Designing a minibinder for a bacterial DUF1330 protein

The target is a bacterial DUF1330 domain-containing protein.

Target sequence: MSKYSIIVDGKFQEGYEKHFPEYSQTVRDYLSKHKGVVIRRQKIIKTLYGNRFPDLVMLIDFPSKEVAESIFFAKEYLDIIPLREKIFKEFNMYLAPNEKI

Starting binder sequence: VFFPDDMSEEERRRLRRRILRAARRVVRRSRRRGRSRRLSAQELVGEVFAEVGEDAVWFYLFYPEYLGERFESELLRRVYD

Computed backbone of the complex, before any changes:
Amino acid sequence: MSKYSIIVDGKFQEGYEKHFPEYSQTVRDYLSKHKGVVIRRQKIIKTLYGNRFPDLVMLIDFPSKEVAESIFFAKEYLDIIPLREKIFKEFNMYLAPNEKI
Amino acid sequence: VFFPDDMSEEERRRLRRRILRAARRVVRRSRRRGRSRRLSAQELVGEVFAEVGEDAVWFYLFYPEYLGERFESELLRRVYD
């Protein structure tokens, strides 16, 4: 089972809506190819403290640490980045182990 | 998978209708501007999302069964037959 997740937060570009379906489908296909499973997706409605104001957070499980670490640096993903930049003006990605609570 | 459901069934249906109405407006506008070629699924959906805005994005993310690949095909069918 998945022992590692990628955590993503992002802040939308002005006018991103037009490009969103294409981006979403492209990334969904890429994550699926590498067995990534979105396990949580949340709209951030308000920053309560701090200086970061993301709009969206997602958690994506992967079958291994190595897969999670590598797929976002592969050529195929790098080719998606220009489209991602039409969606997000700020985009952050973190790797974390899954722990049971 | 834990995705909070914060939109009632009625609200989901209303937003779906709004999206369908936007699709019809997009096509009518395209034809009034003299375009003879059909919009592709990507073109149509992009223009619909531009018109409806953020609500369409969140709906697409949280309720994909209403908009996903099947709904995209249905938009084309409904406006071009």

All structures here are predicted, and every binding outcome is computed from them rather than measured.

Q: Binder F49 lies against target E17 and P21, and binder E54 forms a salt bridge with target K43. What do the swaps F49→L and E54→S do?

A: The variant is predicted to bind better and becomes the baseline. L49 keeps both contacts, while S54 only grazes target Y16 and E17. The binder shifts, losing the salt bridge and its Q42 hydrogen bond to target E22. Smaller side chains may let it settle more comfortably.

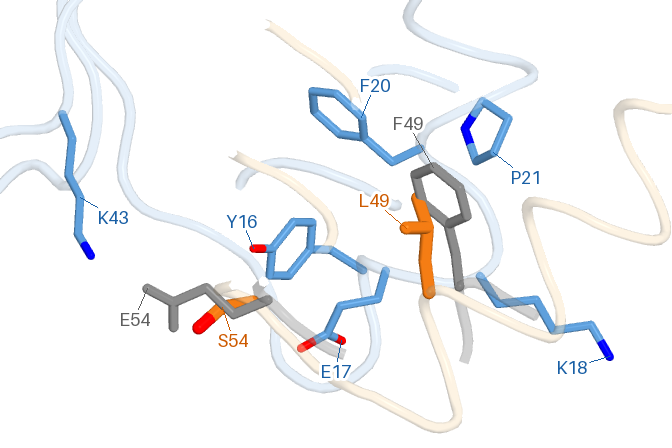
F49→L and E54→S near target Y16, E17, P21 and K43, with old side chains gray, new ones orange and target residues blue. In every panel, a dashed line is a polar contact in that particular model; the discussion ignores those that don't recur across predictions.

Q: Binder Y60 touches target F20 and P21, L61 touches F20 and R41, and F62 touches R41. How do Y60→F, L61→M and F62→Y fare?

A: Predicted binding is sharply reduced, and the binder has no reliable placement. Though conservative, these swaps remove one hydroxyl and add another, which a closely fitted surface may not tolerate.

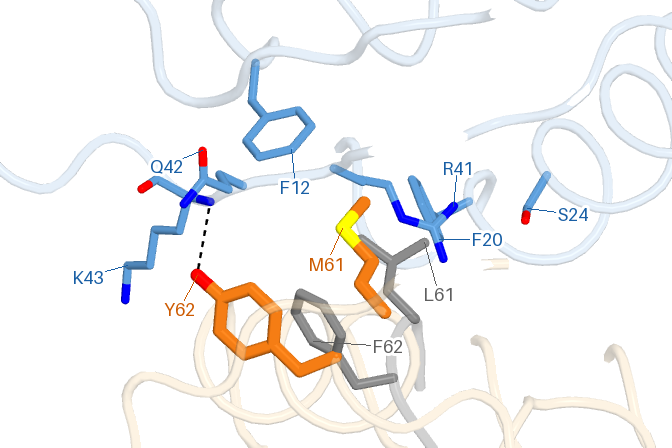
L61→M and F62→Y near target F20, R41 and Q42.

Q: Binder Q42 rests on target E22, G46 brushes E17, K18 and P21, and R70 has no lasting contact. What about Q42→N, G46→H and R70→Y?

A: The modelled interface deteriorates badly, leaving no dependable pose. A histidine ring may crowd the target helix where glycine left room.

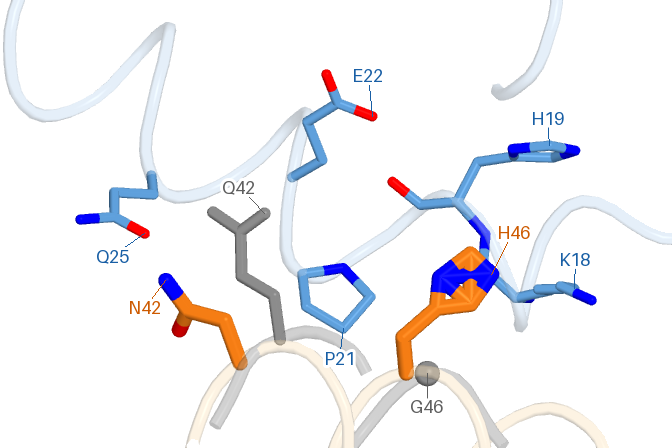
G46→H and Q42→N, overlaid on the baseline pose, near target K18, P21 and E22.

Q: Binder L49 meets target E17 and P21, Y60 meets F20 and P21, and R70 meets nothing consistently. What follows from L49→M, Y60→I and R70→H?

A: This variant is predicted to bind far worse, and its position is uncertain. Isoleucine may be a poor substitute for tyrosine's broad ring against target F20 and P21.

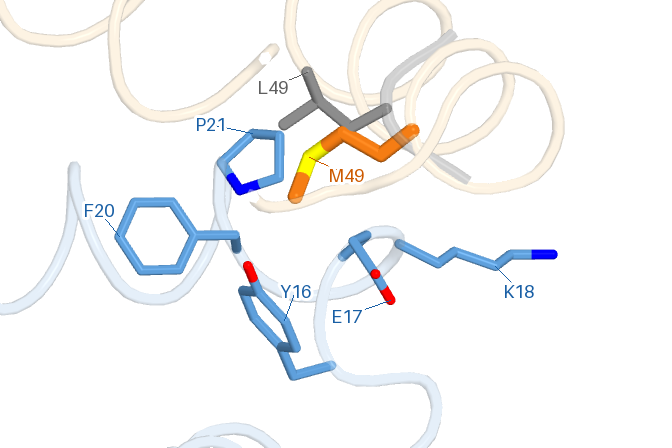
L49→M, overlaid on the baseline pose, near target E17 and P21.

Q: Suppose L49→M, beside target E17 and P21, comes instead with S54→I and R70→N, where serine skims target Y16 and E17 and arginine makes no regular contact?

A: The combination is predicted to impair binding severely, with no convincing pose. Flexible methionine may fit less well than leucine, or isoleucine may be too bulky at 54.

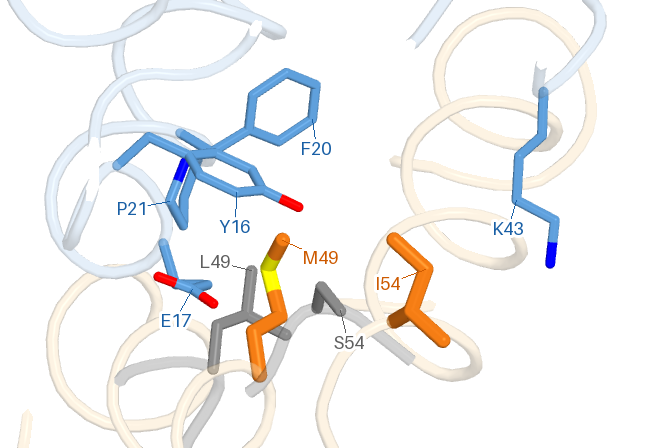
L49→M and S54→I near target Y16, E17 and P21.

Q: Binder S54 skims target Y16 and E17, L61 sits against F20 and R41, and R70 lacks a partner. How do S54→P, L61→M and R70→E compare?

A: Predicted binding is reduced. P54 still skims the same pair, E70 finds no partner, and M61 retains leucine's contacts and adds a backbone hydrogen bond to target R41. However, the binder moves and its W58 leaves target Q42. Proline's rigidity may alter the start of the binder's third helix.

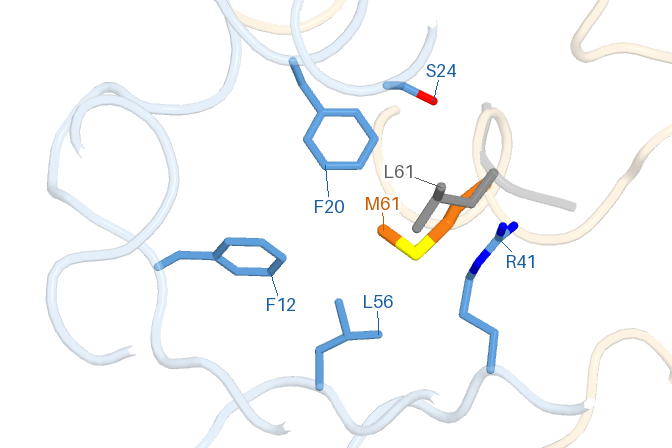
L61→M near target F20 and R41.

Q: Binder V57 nestles against target Y16, E17 and F20, while binder D55 and E65 lightly touch target K43 and R41, respectively. What happens with D55→N, V57→A and E65→D?

A: The modelled interface deteriorates greatly, and no pose is trustworthy. Alanine probably underfills the space beside the aromatic rings, and asparagine removes a negative charge near target K43.

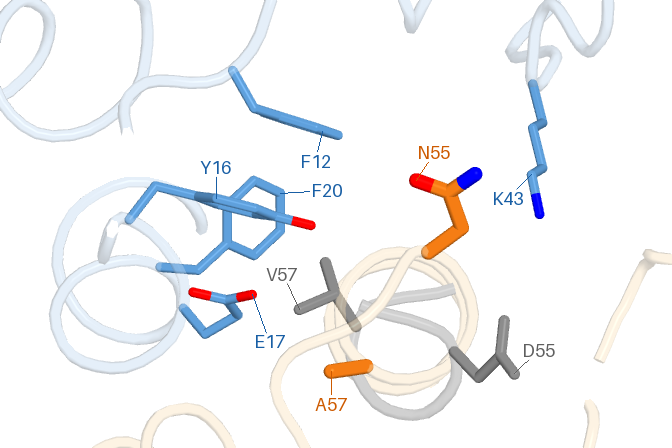
V57→A and D55→N, overlaid on the baseline pose, near target Y16, F20 and K43.

Q: Binder Q42 contacts target E22, V57 contacts Y16, E17 and F20, and F62 contacts R41. What comes of Q42→N, V57→A and F62→A?

A: The variant is predicted to bind worse. N42 reaches target P21 and E22, and A62 touches F20 and hydrogen bonds to R41 through the backbone, but A57 loses steady contact.

In the shifted pose, binder D55 forms a salt bridge with target K43. Binder W58 trades target F12 and Q42 for F20 and a hydrogen bond to Y16, and binder Y60 leaves F20. The new polar bonds apparently cannot offset the lost nonpolar packing.

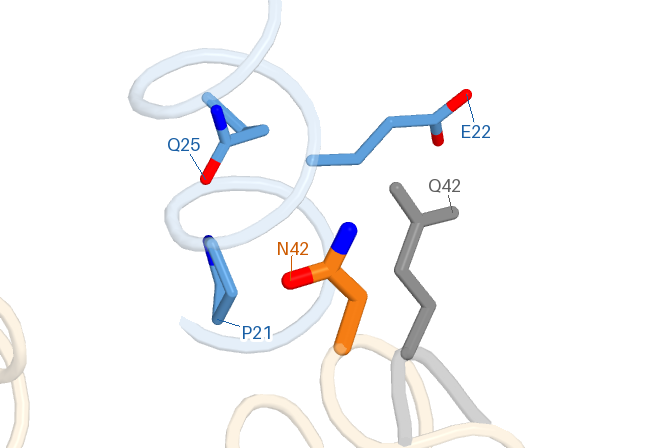
Q42→N near target P21, E22 and Q25.

Q: With binder Q42 on target E22, L61 on F20 and R41, and E72 making no steady contact, what do Q42→N, L61→M and E72→L bring?

A: The modelled interface improves, giving a new baseline. N42 touches target P21 and E22 and hydrogen bonds to Q25. M61 keeps F20 and R41 and adds the backbone bond to R41, while L72 stays unengaged. Binder S54 gains a hydrogen bond to target Y16, and W58 reaches target D55.

Added hydrogen bonds with packing preserved could explain the gain. Both N42 and M61 also appeared in poorer variants, so their value seems to depend on accompanying swaps.

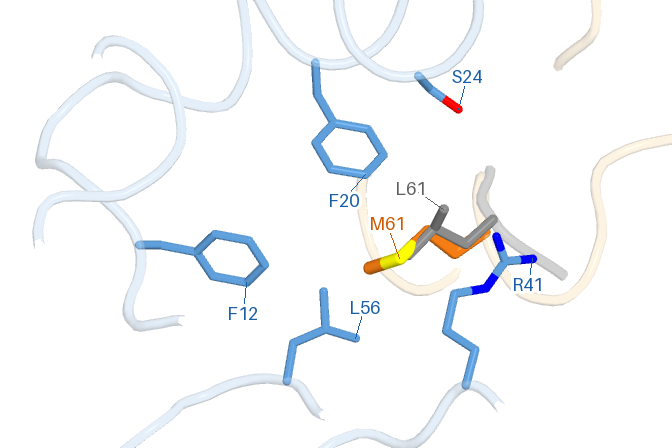
L61→M near target F20, R41 and L56.

Q: Binder G53 grazes target E17, M61 lies on F20 and R41 with a backbone bond to R41, and F62 brushes R41 and K43. What is the effect of G53→F, M61→Q and F62→Q?

A: Predicted binding is greatly reduced, with no settled placement. Polar glutamine probably suits target F20 poorly, and replacing glycine may strain the binder's loop.

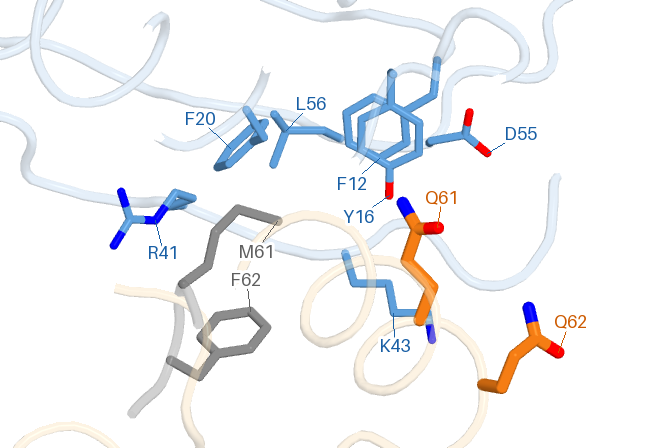
M61→Q and F62→Q, overlaid on the baseline pose, near target F20, R41 and K43.

Q: Binder V57 touches target Y16, E17 and F20, W58 spans target F12, K43, D55 and L56, and Y60 covers F20 and P21. How do V57→L, W58→Y and Y60→F perform?

A: They are predicted to impair binding heavily, and the pose becomes unreliable. Each keeps its broad chemical class, suggesting that exact shape matters here.

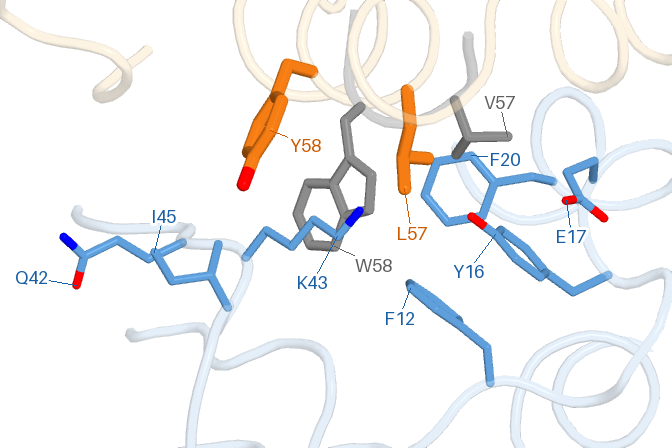
V57→L and W58→Y near target F12, Y16, F20 and K43.

Q: Binder loop residues F3, D6 and G68 have no regular target contact. What do F3→N, D6→N and G68→N change?

A: The variant is predicted to bind better and is carried forward. None of the asparagines engages the target, but the binder's N-terminus now does: V1 meets target I45, P4 meets K43, and F2 forms a backbone hydrogen bond with K43. Binder L49 loses target E17, and S54 loses its bond to Y16. The swaps may help the tail lie along the target.

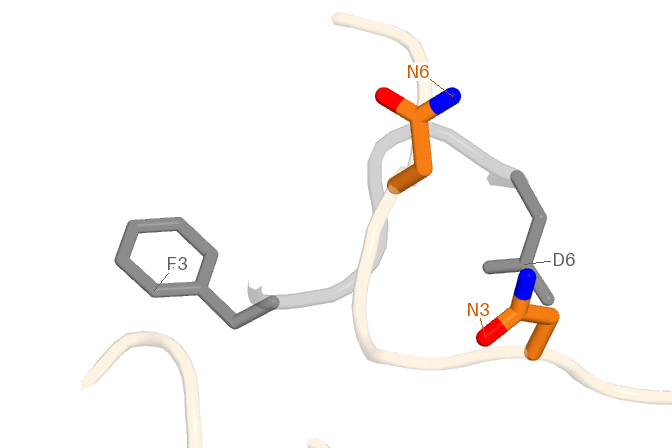
F3→N and D6→N, with the old binder overlaid on the new pose and no target residue close enough to draw.

Q: Binder G46 lightly touches target E17, K18 and P21, E47 grazes K18, and S54 grazes Y16 and E17. What about G46→A, E47→Q and S54→K?

A: The modelled interface deteriorates markedly, with no credible pose. Light contact need not mean spare room: alanine and lysine may crowd the target, while glutamine gives up a negative charge near target K18.

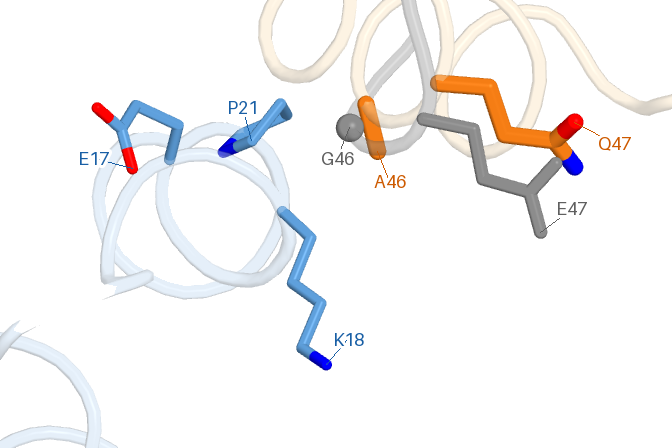
G46→A and E47→Q near target E17, K18 and P21.

Q: Binder N42 touches target P21 and E22 and bonds to Q25, Y60 covers F20 and P21, and M61 engages F20 and R41. Where do N42→L, Y60→N and M61→S lead?

A: Predicted binding is much reduced, and the binder's location is unclear. Leucine's side chain cannot hydrogen bond to target Q25, and small polar residues probably leave F20 poorly covered.

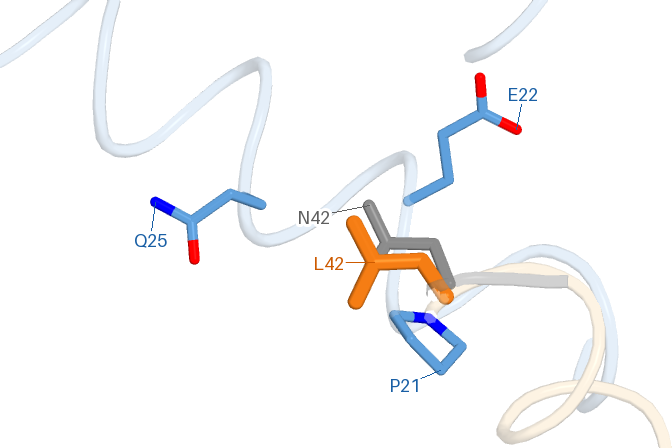
N42→L near target P21, E22 and Q25.

Q: Binder V1 rests on target I45, S8 has no lasting contact, and V45 rests on target P21. How do V1→E, S8→T and V45→I fare?

A: These swaps are predicted to improve binding and join the baseline. E1 and the binder's new I45 keep the same partners, and T8 gains none. Isoleucine may cover target P21 more fully, but the unchanged contacts do not settle the cause.

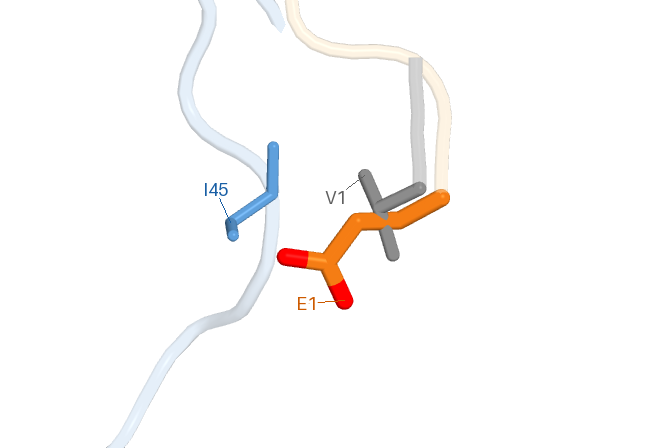
V1→E beside target I45.

Q: Binder E1 touches target I45, F2 has a backbone bond to K43, and W58 spans target F12, K43, D55 and L56. What results from E1→W, F2→L and W58→Y?

A: The variant is predicted to bind much worse. W1 only brushes target I39 and R40, L2 disengages, and binder P4 leaves K43. Y58 keeps F12 and K43 and hydrogen bonds to the backbone of target D55, but loses L56. Binder M61 picks up L56 and L49 regains E17, apparently too little to offset the displaced tail and smaller ring.

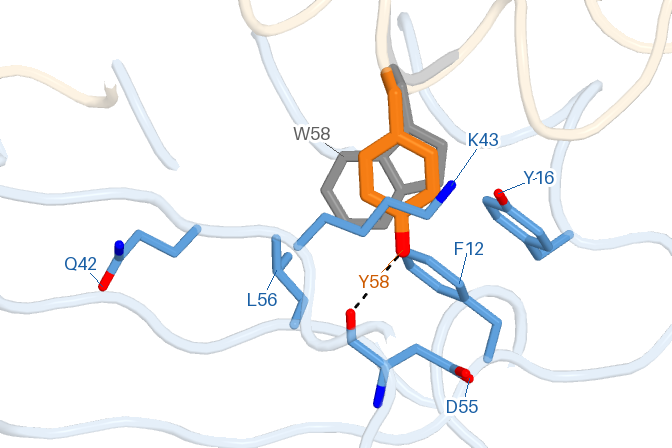
W58→Y near target F12, K43, D55 and L56.

Q: Neither binder S36, in a loop, nor L76, in a helix, steadily touches the target. What do S36→T and L76→Y do?

A: Predicted binding is strongly reduced. Neither new residue engages the target, so the contacts do not explain this.

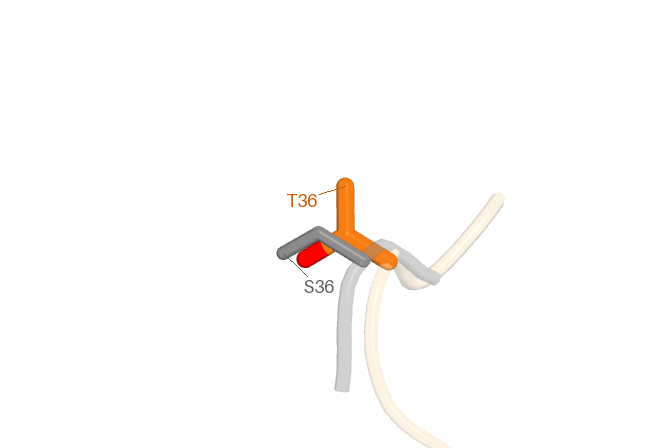
S36→T, with no target residue close enough to draw.

Q: Which design is best overall, and what does this target want?

A: The best carries V1→E, F3→N, D6→N, S8→T, Q42→N, V45→I, F49→L, E54→S, L61→M, G68→N and E72→L. It is predicted to bind far better than the start, with a confidently modelled interface.

Final binder sequence: EFNPDNMTEEERRRLRRRILRAARRVVRRSRRRGRSRRLSANELIGEVLAEVGSDAVWFYMFYPEYLNERFLSELLRRVYD

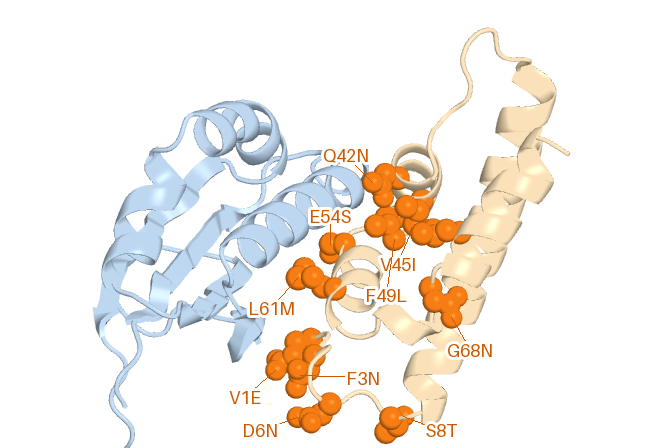
The final complex, with the target pale blue, the binder pale orange and changed side chains as orange spheres.

The predictions favor close nonpolar packing from the binder's third helix: valine at 57 against target Y16 and F20, tryptophan at 58 across F12, K43 and L56, tyrosine at 60 over F20 and P21, methionine at 61 between F20 and R41, and phenylalanine at 62 on R41. On the second helix, they favor aliphatic residues at 45 and 49 against target P21, and asparagine at 42 bonding to Q25. The binder's tail adds contacts with target K43 and I45.

They disfavor enlarging binder G46 or S54, resizing V57, shrinking W58, replacing Y60, or putting polar side chains at 61. Because swaps always came in groups, these preferences are inferences, and even positions without target contacts cannot be assumed free to change.